# A nanobody against a tyrosine-centred helical site

A tyrosine on a helix of the target, a DUF1330 domain-containing protein from Bacteroidota, lay at the heart of this site. The starting nanobody met it with CDR1 and CDR3, while CDR2 rested on the helical surface beyond.

Target sequence: MNPYLLTYVNAPSPVSPHLAGKKMMENYSILLLLDAQPDWLAKSRPERADFYHSYLQPLFHQYASTCRIRLFDSEFFHARISDFILIETSNLADYQDLIEQLRDTAFYSVPYFAVRDIIVAKENAFLEYNARQGIA

Starting nanobody: QVQLVESGGGLVQPRGSLRLSCAASGFTFSRAIISWYRQAPGKEREMVSTILIRTGSANYSDSVKGRFTISRDNAKNTVYLHMNSLKPEDTAVYYCNASNKYGNPWGQGTQVTVSS

Predicted structure:
Amino acid sequence: MNPYLLTYVNAPSPVSPHLAGKKMMENYSILLLLDAQPDWLAKSRPERADFYHSYLQPLFHQYASTCRIRLFDSEFFHARISDFILIETSNLADYQDLIEQLRDTAFYSVPYFAVRDIIVAKENAFLEYNARQGIA
Amino acid sequence: QVQLVESGGGLVQPRGSLRLSCAASGFTFSRAIISWYRQAPGKEREMVSTILIRTGSANYSDSVKGRFTISRDNAKNTVYLHMNSLKPEDTAVYYCNASNKYGNPWGQGTQVTVSS
């Protein structure tokens, strides 16, 4: 059985427009590092697919205009982190709302996945620093 | 005591309409995500529609888009499935399911039969 529903992403392209053109926009990359828990691992592949399609996919689609969300299967490459979610956004309020709703689902609260770490970063942030310092 | 109770099923003629209800208790309704599923005899249970209660955002399977509408009434802790343009292939037991902090509880189901 495939224990990695989160790697089974058939979602439409995450090319949803983010808030391009807004003054002083900051674009963040957020990694949620996940460890699949026993209650998730005990589910059949159809049960995992049902959870994703009924609960995670609609939630992610609710925020797709401001949050680009990609799901990754990492159990082959990491001893502890089974999956991770990459969220790209310039709207941290929407990210916070997404996480709050996720916390109220079985994903987070049973839990089906333990959030082991959250990494927040800005892509190529050194380019912004260089521009401020007049460095090409 | 998480509880989901479906009602409103029955026998209906083709192209008819029906409204199903899913009454919820034992969890915070306003923060939940609730889905309707259906299962016809001899078939796998399939998702029909999902609603994010906090926002009212709804999603539908391709087989019911344009014919079914999911909605919520926060005052009654109830989700509805408004079914229009019913077809014989819509005949099934309809279940609601929720995602909450205790898991994904199911209701007992309500039978919908569309006469051929």

That tyrosine was the target's Y55. Numbering is sequential along each chain and follows no antibody scheme. All structures and binding changes were computed, and none was measured in the laboratory. Each candidate was made by replacing nanobody residues in the best design so far.

## CDR3 and the edge of CDR2

The first candidate combined S to K at position 57 in CDR2 with G to A at position 103 in CDR3. The serine had grazed the target's Q62, and the glycine its A106 and V110. Predicted binding was weaker. No reliable binding arrangement emerged, and neither replacement could be singled out.

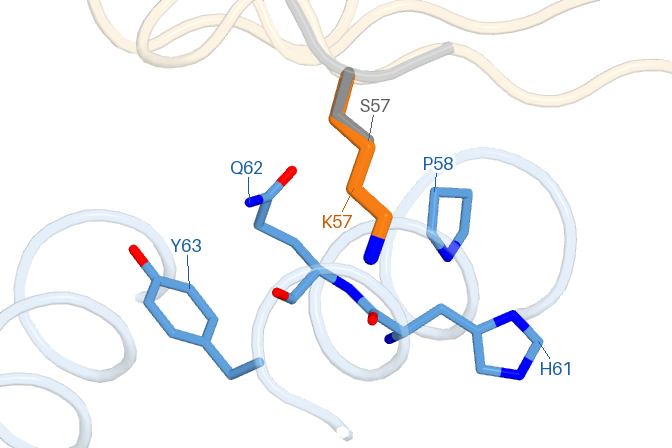
S to K at position 57, overlaid on the earlier pose near target H61 and Q62, with the old side chain gray, the new one orange and target residues blue. Dashes in these pictures mark polar contacts in a single prediction; the text counts only contacts that most of the models share.

Next came K to H at position 101 and G to Y at position 103. The lysine's backbone had hydrogen-bonded to target S109, close to the glycine's faint contacts. This candidate came out behind in the prediction and could not be placed with confidence. Both candidates so far had given position 103 a side chain, so CDR3 may have needed glycine's flexibility, though neither isolated that change.

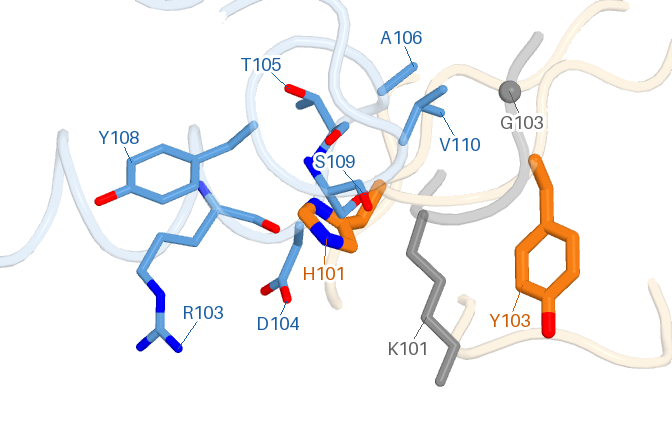
K to H at position 101 and G to Y at position 103, overlaid on the earlier pose near target A106, S109 and V110.

S to V at position 99 replaced a CDR3 serine that lay against target Y55 and hydrogen-bonded to the backbone of target A106. The predicted effect was negative, and the starting design stayed in place. The new geometry was uncertain, but a branched side chain may have been too bulky so near the tyrosine.

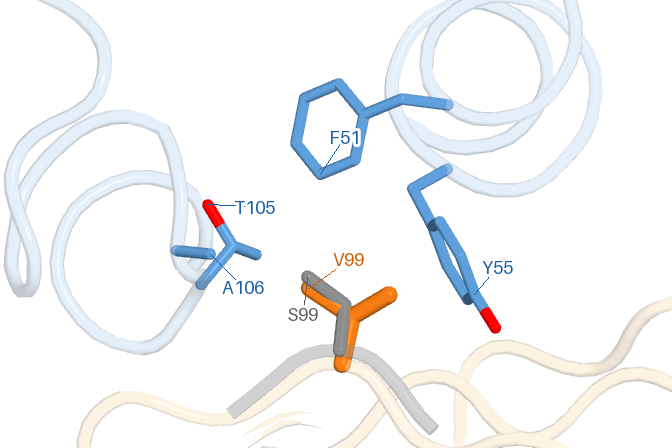
S to V at position 99, overlaid on the earlier pose among target F51, Y55, T105 and A106.

N to R at position 97 altered a CDR3 residue that hydrogen-bonded to target Y55 through both backbone and side chain. Predicted binding was stronger, and this became the best design so far. The arginine gave up those bonds for a salt bridge with target D50, while the backbone of binder N100 gained a hydrogen bond to target S109. Reaching the carboxylate apparently outweighed any repulsion from the target's nearby K43.

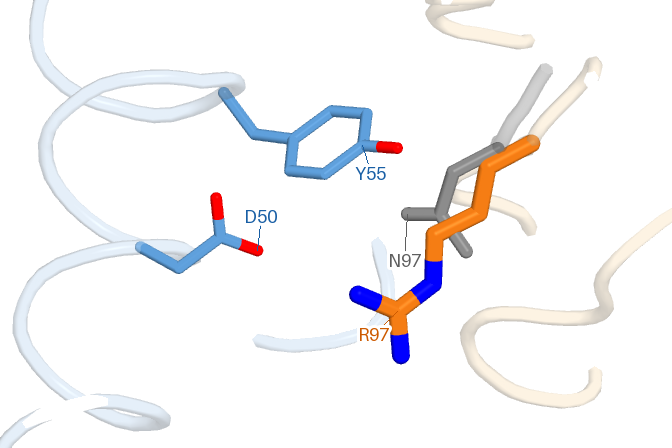
N to R at position 97, with target D50 and Y55.

## The CDR1 side of the site

R to S at position 31 in CDR1 was paired with S to A at position 57. The arginine had formed salt bridges with target E100 and D104, and the serine by now hydrogen-bonded to target Q62. The pair made a poorer predicted binder. Binder S31 still touched target D104, but the salt bridges were gone and A57 only brushed Q62. CDR3 also lost hydrogen bonds from positions 99 and 100, so the cost may have been spread across the interface.

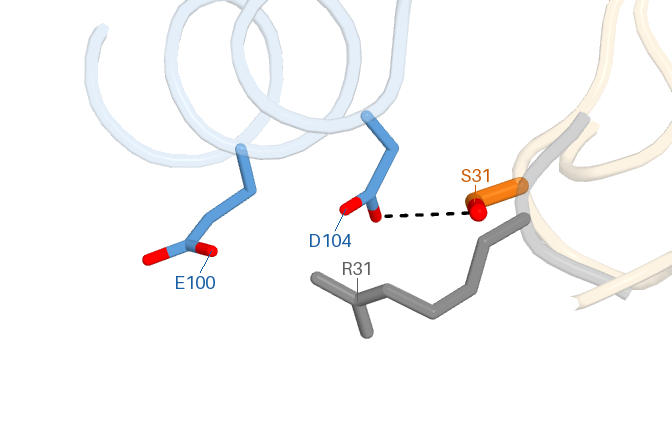
R to S at position 31, with target E100 and D104.

I to S at position 33 changed a CDR1 side chain nestled against the target's Y55 and T105. The candidate fell far behind in the prediction, with no dependable placement. A small polar serine probably could not supply the nonpolar cover that isoleucine gave the ring.

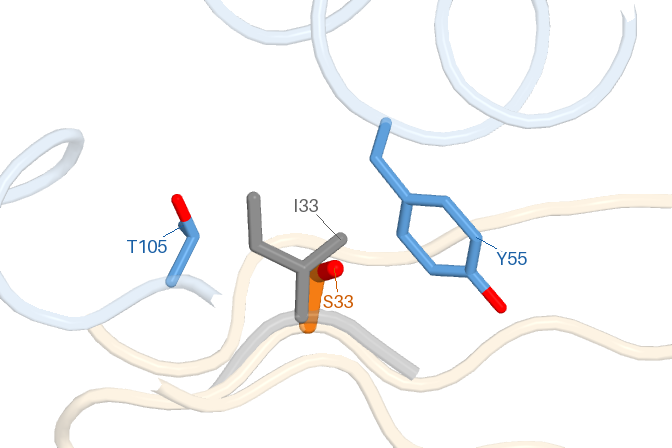
I to S at position 33, overlaid on the earlier pose beside target Y55 and T105.

## The flanks around target P58 and Y112

Another candidate joined N to W at position 59 in CDR2 with N to E at position 104 in CDR3. The former asparagine had touched target P58, while the latter lay against target F51 and hydrogen-bonded to Y112. Predicted binding was much stronger, and both replacements were carried forward. The tryptophan spread across the target's Q57, P58 and H61. The glutamate kept the old contacts, pressed against Y112 and formed a salt bridge with target K43. Framework residue M47 also met target S54. Broader packing and charge pairing were both plausible contributors, but their shares could not be separated.

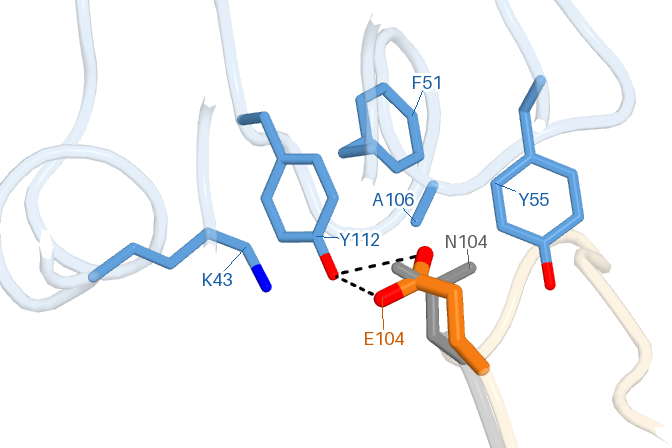
N to E at position 104, with target K43, F51 and Y112.

T to S at position 50 in CDR2 came with E to K at position 104. The threonine had touched target P58 and hydrogen-bonded to the backbone of target S54, and the glutamate held the contacts just described. The predicted effect was strongly negative, and the complex was left ill-defined. Lysine may have been repelled by target K43, and serine lacked a methyl group that could have helped cover the proline.

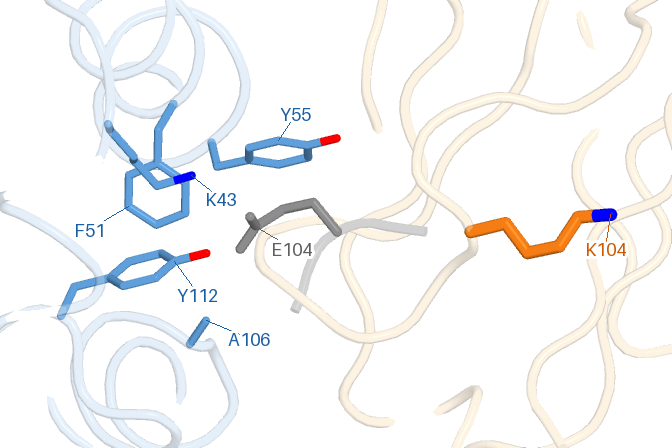
E to K at position 104, overlaid on the earlier pose near target K43, F51 and Y112.

L to N at position 52 accompanied E to I at position 104. The CDR2 leucine had rested on target L59 and Q62, and the glutamate had engaged target K43, F51 and Y112. This was a much poorer predicted binder. The nanobody shifted, with N52 retaining only Q62 and I104 scarcely reaching target Y55. Binder I33 and S35 lost their packing on that tyrosine. New framework contacts with target H53 and Q57 apparently did not compensate.

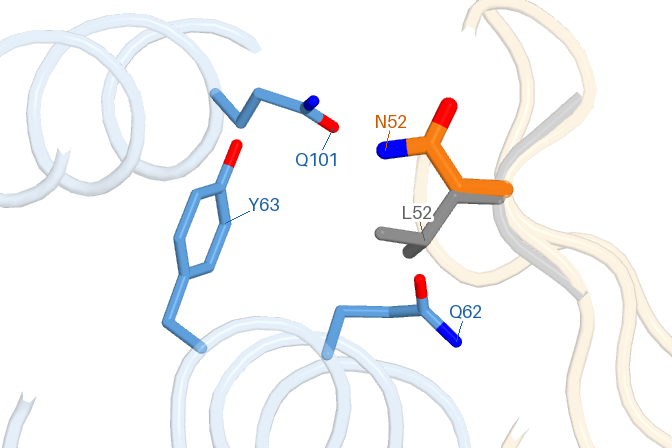
L to N at position 52 near target Q62, Y63 and Q101, with the old binder overlaid on the new pose.

The same leucine changed again in L to Y at position 52, together with T to S at position 55, whose threonine had touched and hydrogen-bonded to target Q62. Predicted binding was far weaker. No trustworthy contacts could be read, although tyrosine may have been too large for the space that leucine filled.

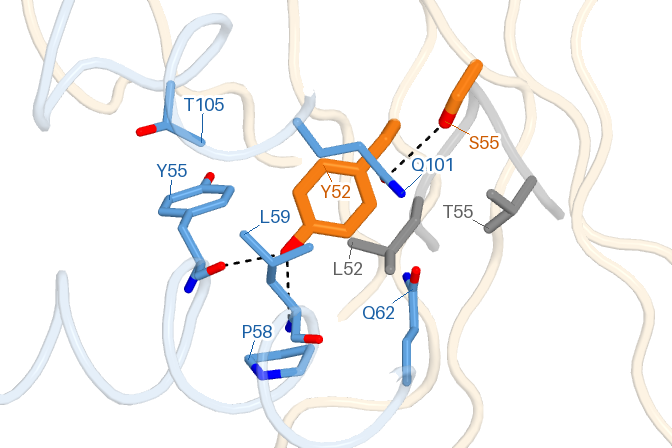
L to Y at position 52 and T to S at position 55, with target P58, L59 and Q62.

## Loop contacts around target Y55, Q62 and D104

S to G at position 57 and S to G at position 99 removed side chains that lay against target Q62 and Y55, respectively. The candidate came out ahead in the prediction and became the best design so far. Each glycine only skimmed the old partner. Binder R54 gained a salt bridge with target E100, whereas binder E104 lost its bridge to K43 and T55 its packing on Q62. These contacts did not clearly explain the gain, though glycine may have let the loops settle more easily.

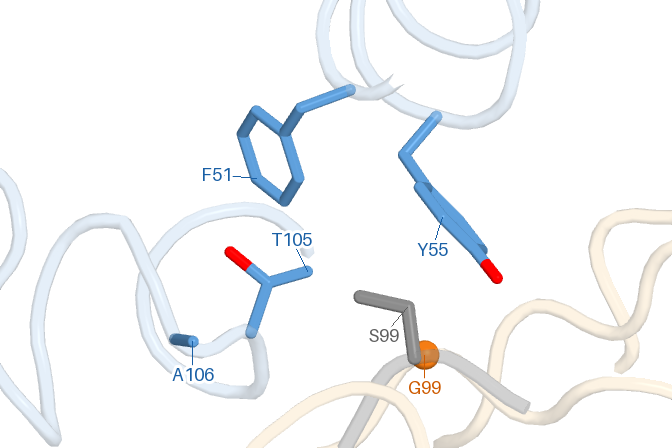
S to G at position 99, with target F51, Y55, T105 and A106.

R to Q at position 31 removed the charge from a side chain that leaned on target D104 and formed a salt bridge with it. Predicted binding was essentially unchanged, and arginine was retained. Glutamine still touched D104, and binder E104 regained its bridge to target K43. The charge at position 31 therefore seemed dispensable, or its loss was offset.

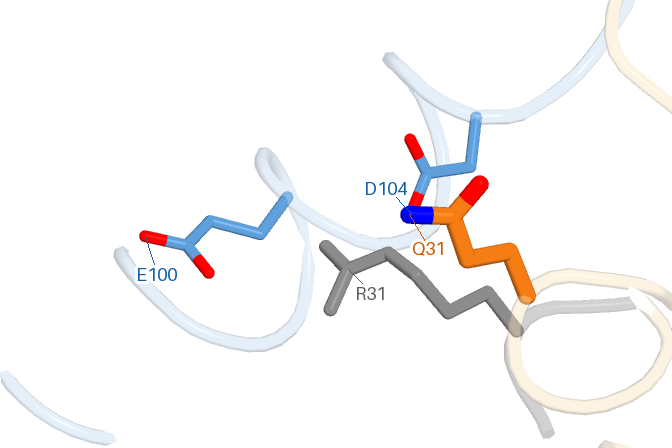
R to Q at position 31, with target E100 and D104.

K to G at position 101 was combined with E to K at position 104. Binder K101 had lain against target D104 and hydrogen-bonded through its backbone to D104 and S109. The glutamate had touched target F51, Y55 and Y112, with a hydrogen bond to Y112. The candidate came out far behind in the prediction, without a credible docking geometry. Lysine may have suited the aromatic patch poorly, and glycine may have loosened the loop.

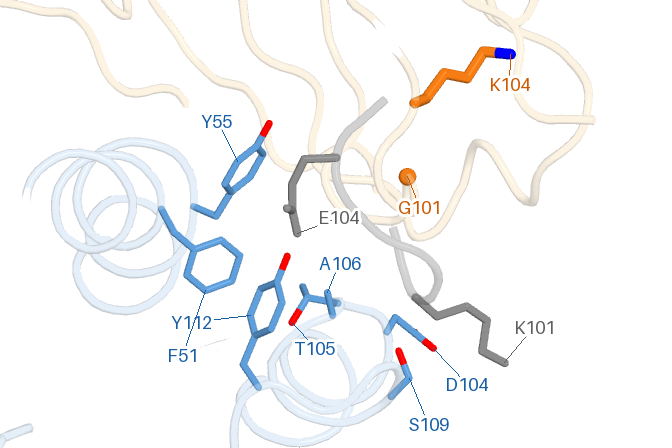
K to G at position 101 and E to K at position 104, overlaid on the earlier pose near target F51, D104, S109 and Y112.

K to L at position 101 changed that same partner of target D104 and S109 on its own. The predicted effect was negative. Leucine merely grazed target A106, the backbone hydrogen bonds disappeared, and binder R54 lost its bridge to target E100. Lysine perhaps helped hold the loop against this acidic stretch.

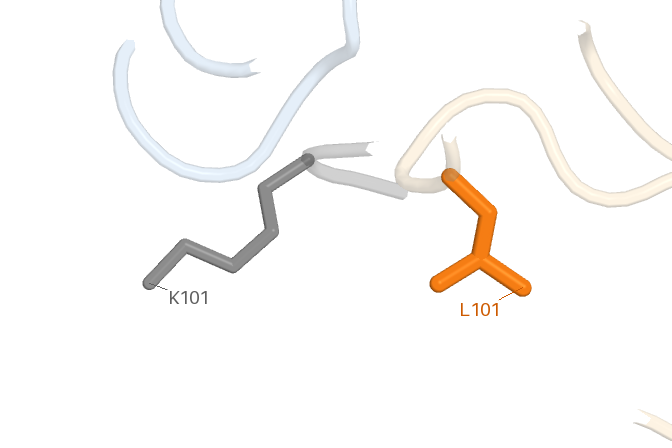
K to L at position 101, with the old binder overlaid on the new pose and no target residue near enough to draw.

L to P at position 52 was paired with G to H at position 103. The leucine had covered target P58, L59 and Q62, while the glycine lightly touched target A106 and V110. The result was a far poorer predicted binder, with an uncertain placement. Proline may have distorted CDR2, and histidine may have crowded CDR3.

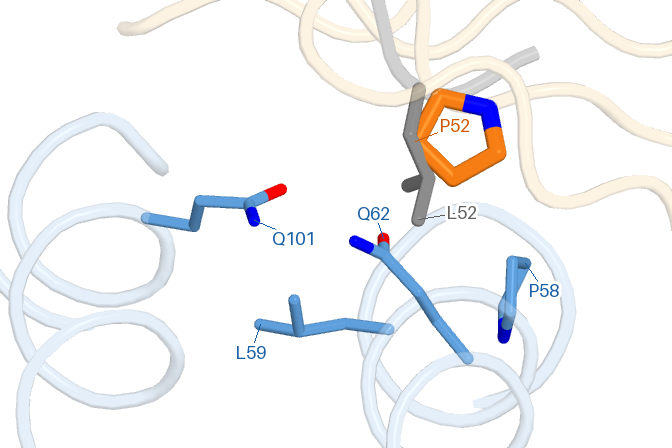
L to P at position 52, with target P58, L59, Q62 and Q101.

## The whole interface

The best design overall carried G57, W59, R97, G99 and E104. Its predicted binding was much stronger than that of the starting nanobody, and its interface was modelled with confidence.

Final nanobody: QVQLVESGGGLVQPRGSLRLSCAASGFTFSRAIISWYRQAPGKEREMVSTILIRTGGAWYSDSVKGRFTISRDNAKNTVYLHMNSLKPEDTAVYYCRAGNKYGEPWGQGTQVTVSS

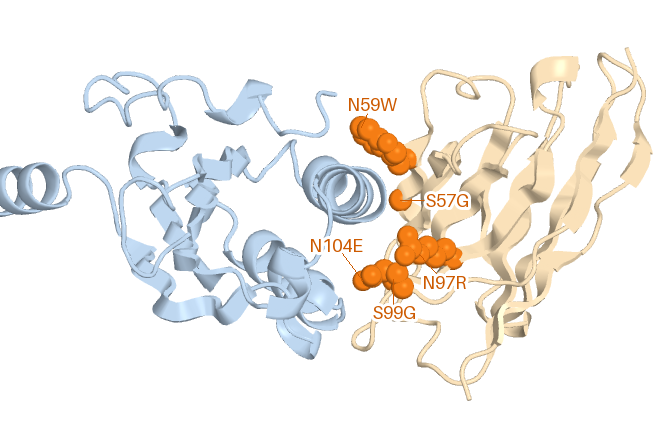
The final complex, with the target pale blue, the binder pale orange and side chains that differ from the start as orange spheres.

The predictions favored nonpolar cover for the target's helical surface, with binder I33 on Y55, L52 on P58 and L59, and W59 across Q57, P58 and H61. They also favored arginine at position 97 to reach target D50, lysine at 101 beside target D104, and glutamate at 104 to hydrogen-bond with target Y112. Glycine suited positions 57, 99 and 103, while position 31 accepted arginine or glutamine. The preferences at 52, 57, 59, 103 and 104, and for glycine at 99, rested on paired replacements and were less certain.

The predictions argued against a small polar residue at 33, a branched one at 99 and leucine at 101. With the same caution about pairs, they also disfavored giving up L52, enlarging G103 or placing a positive charge at binder position 104.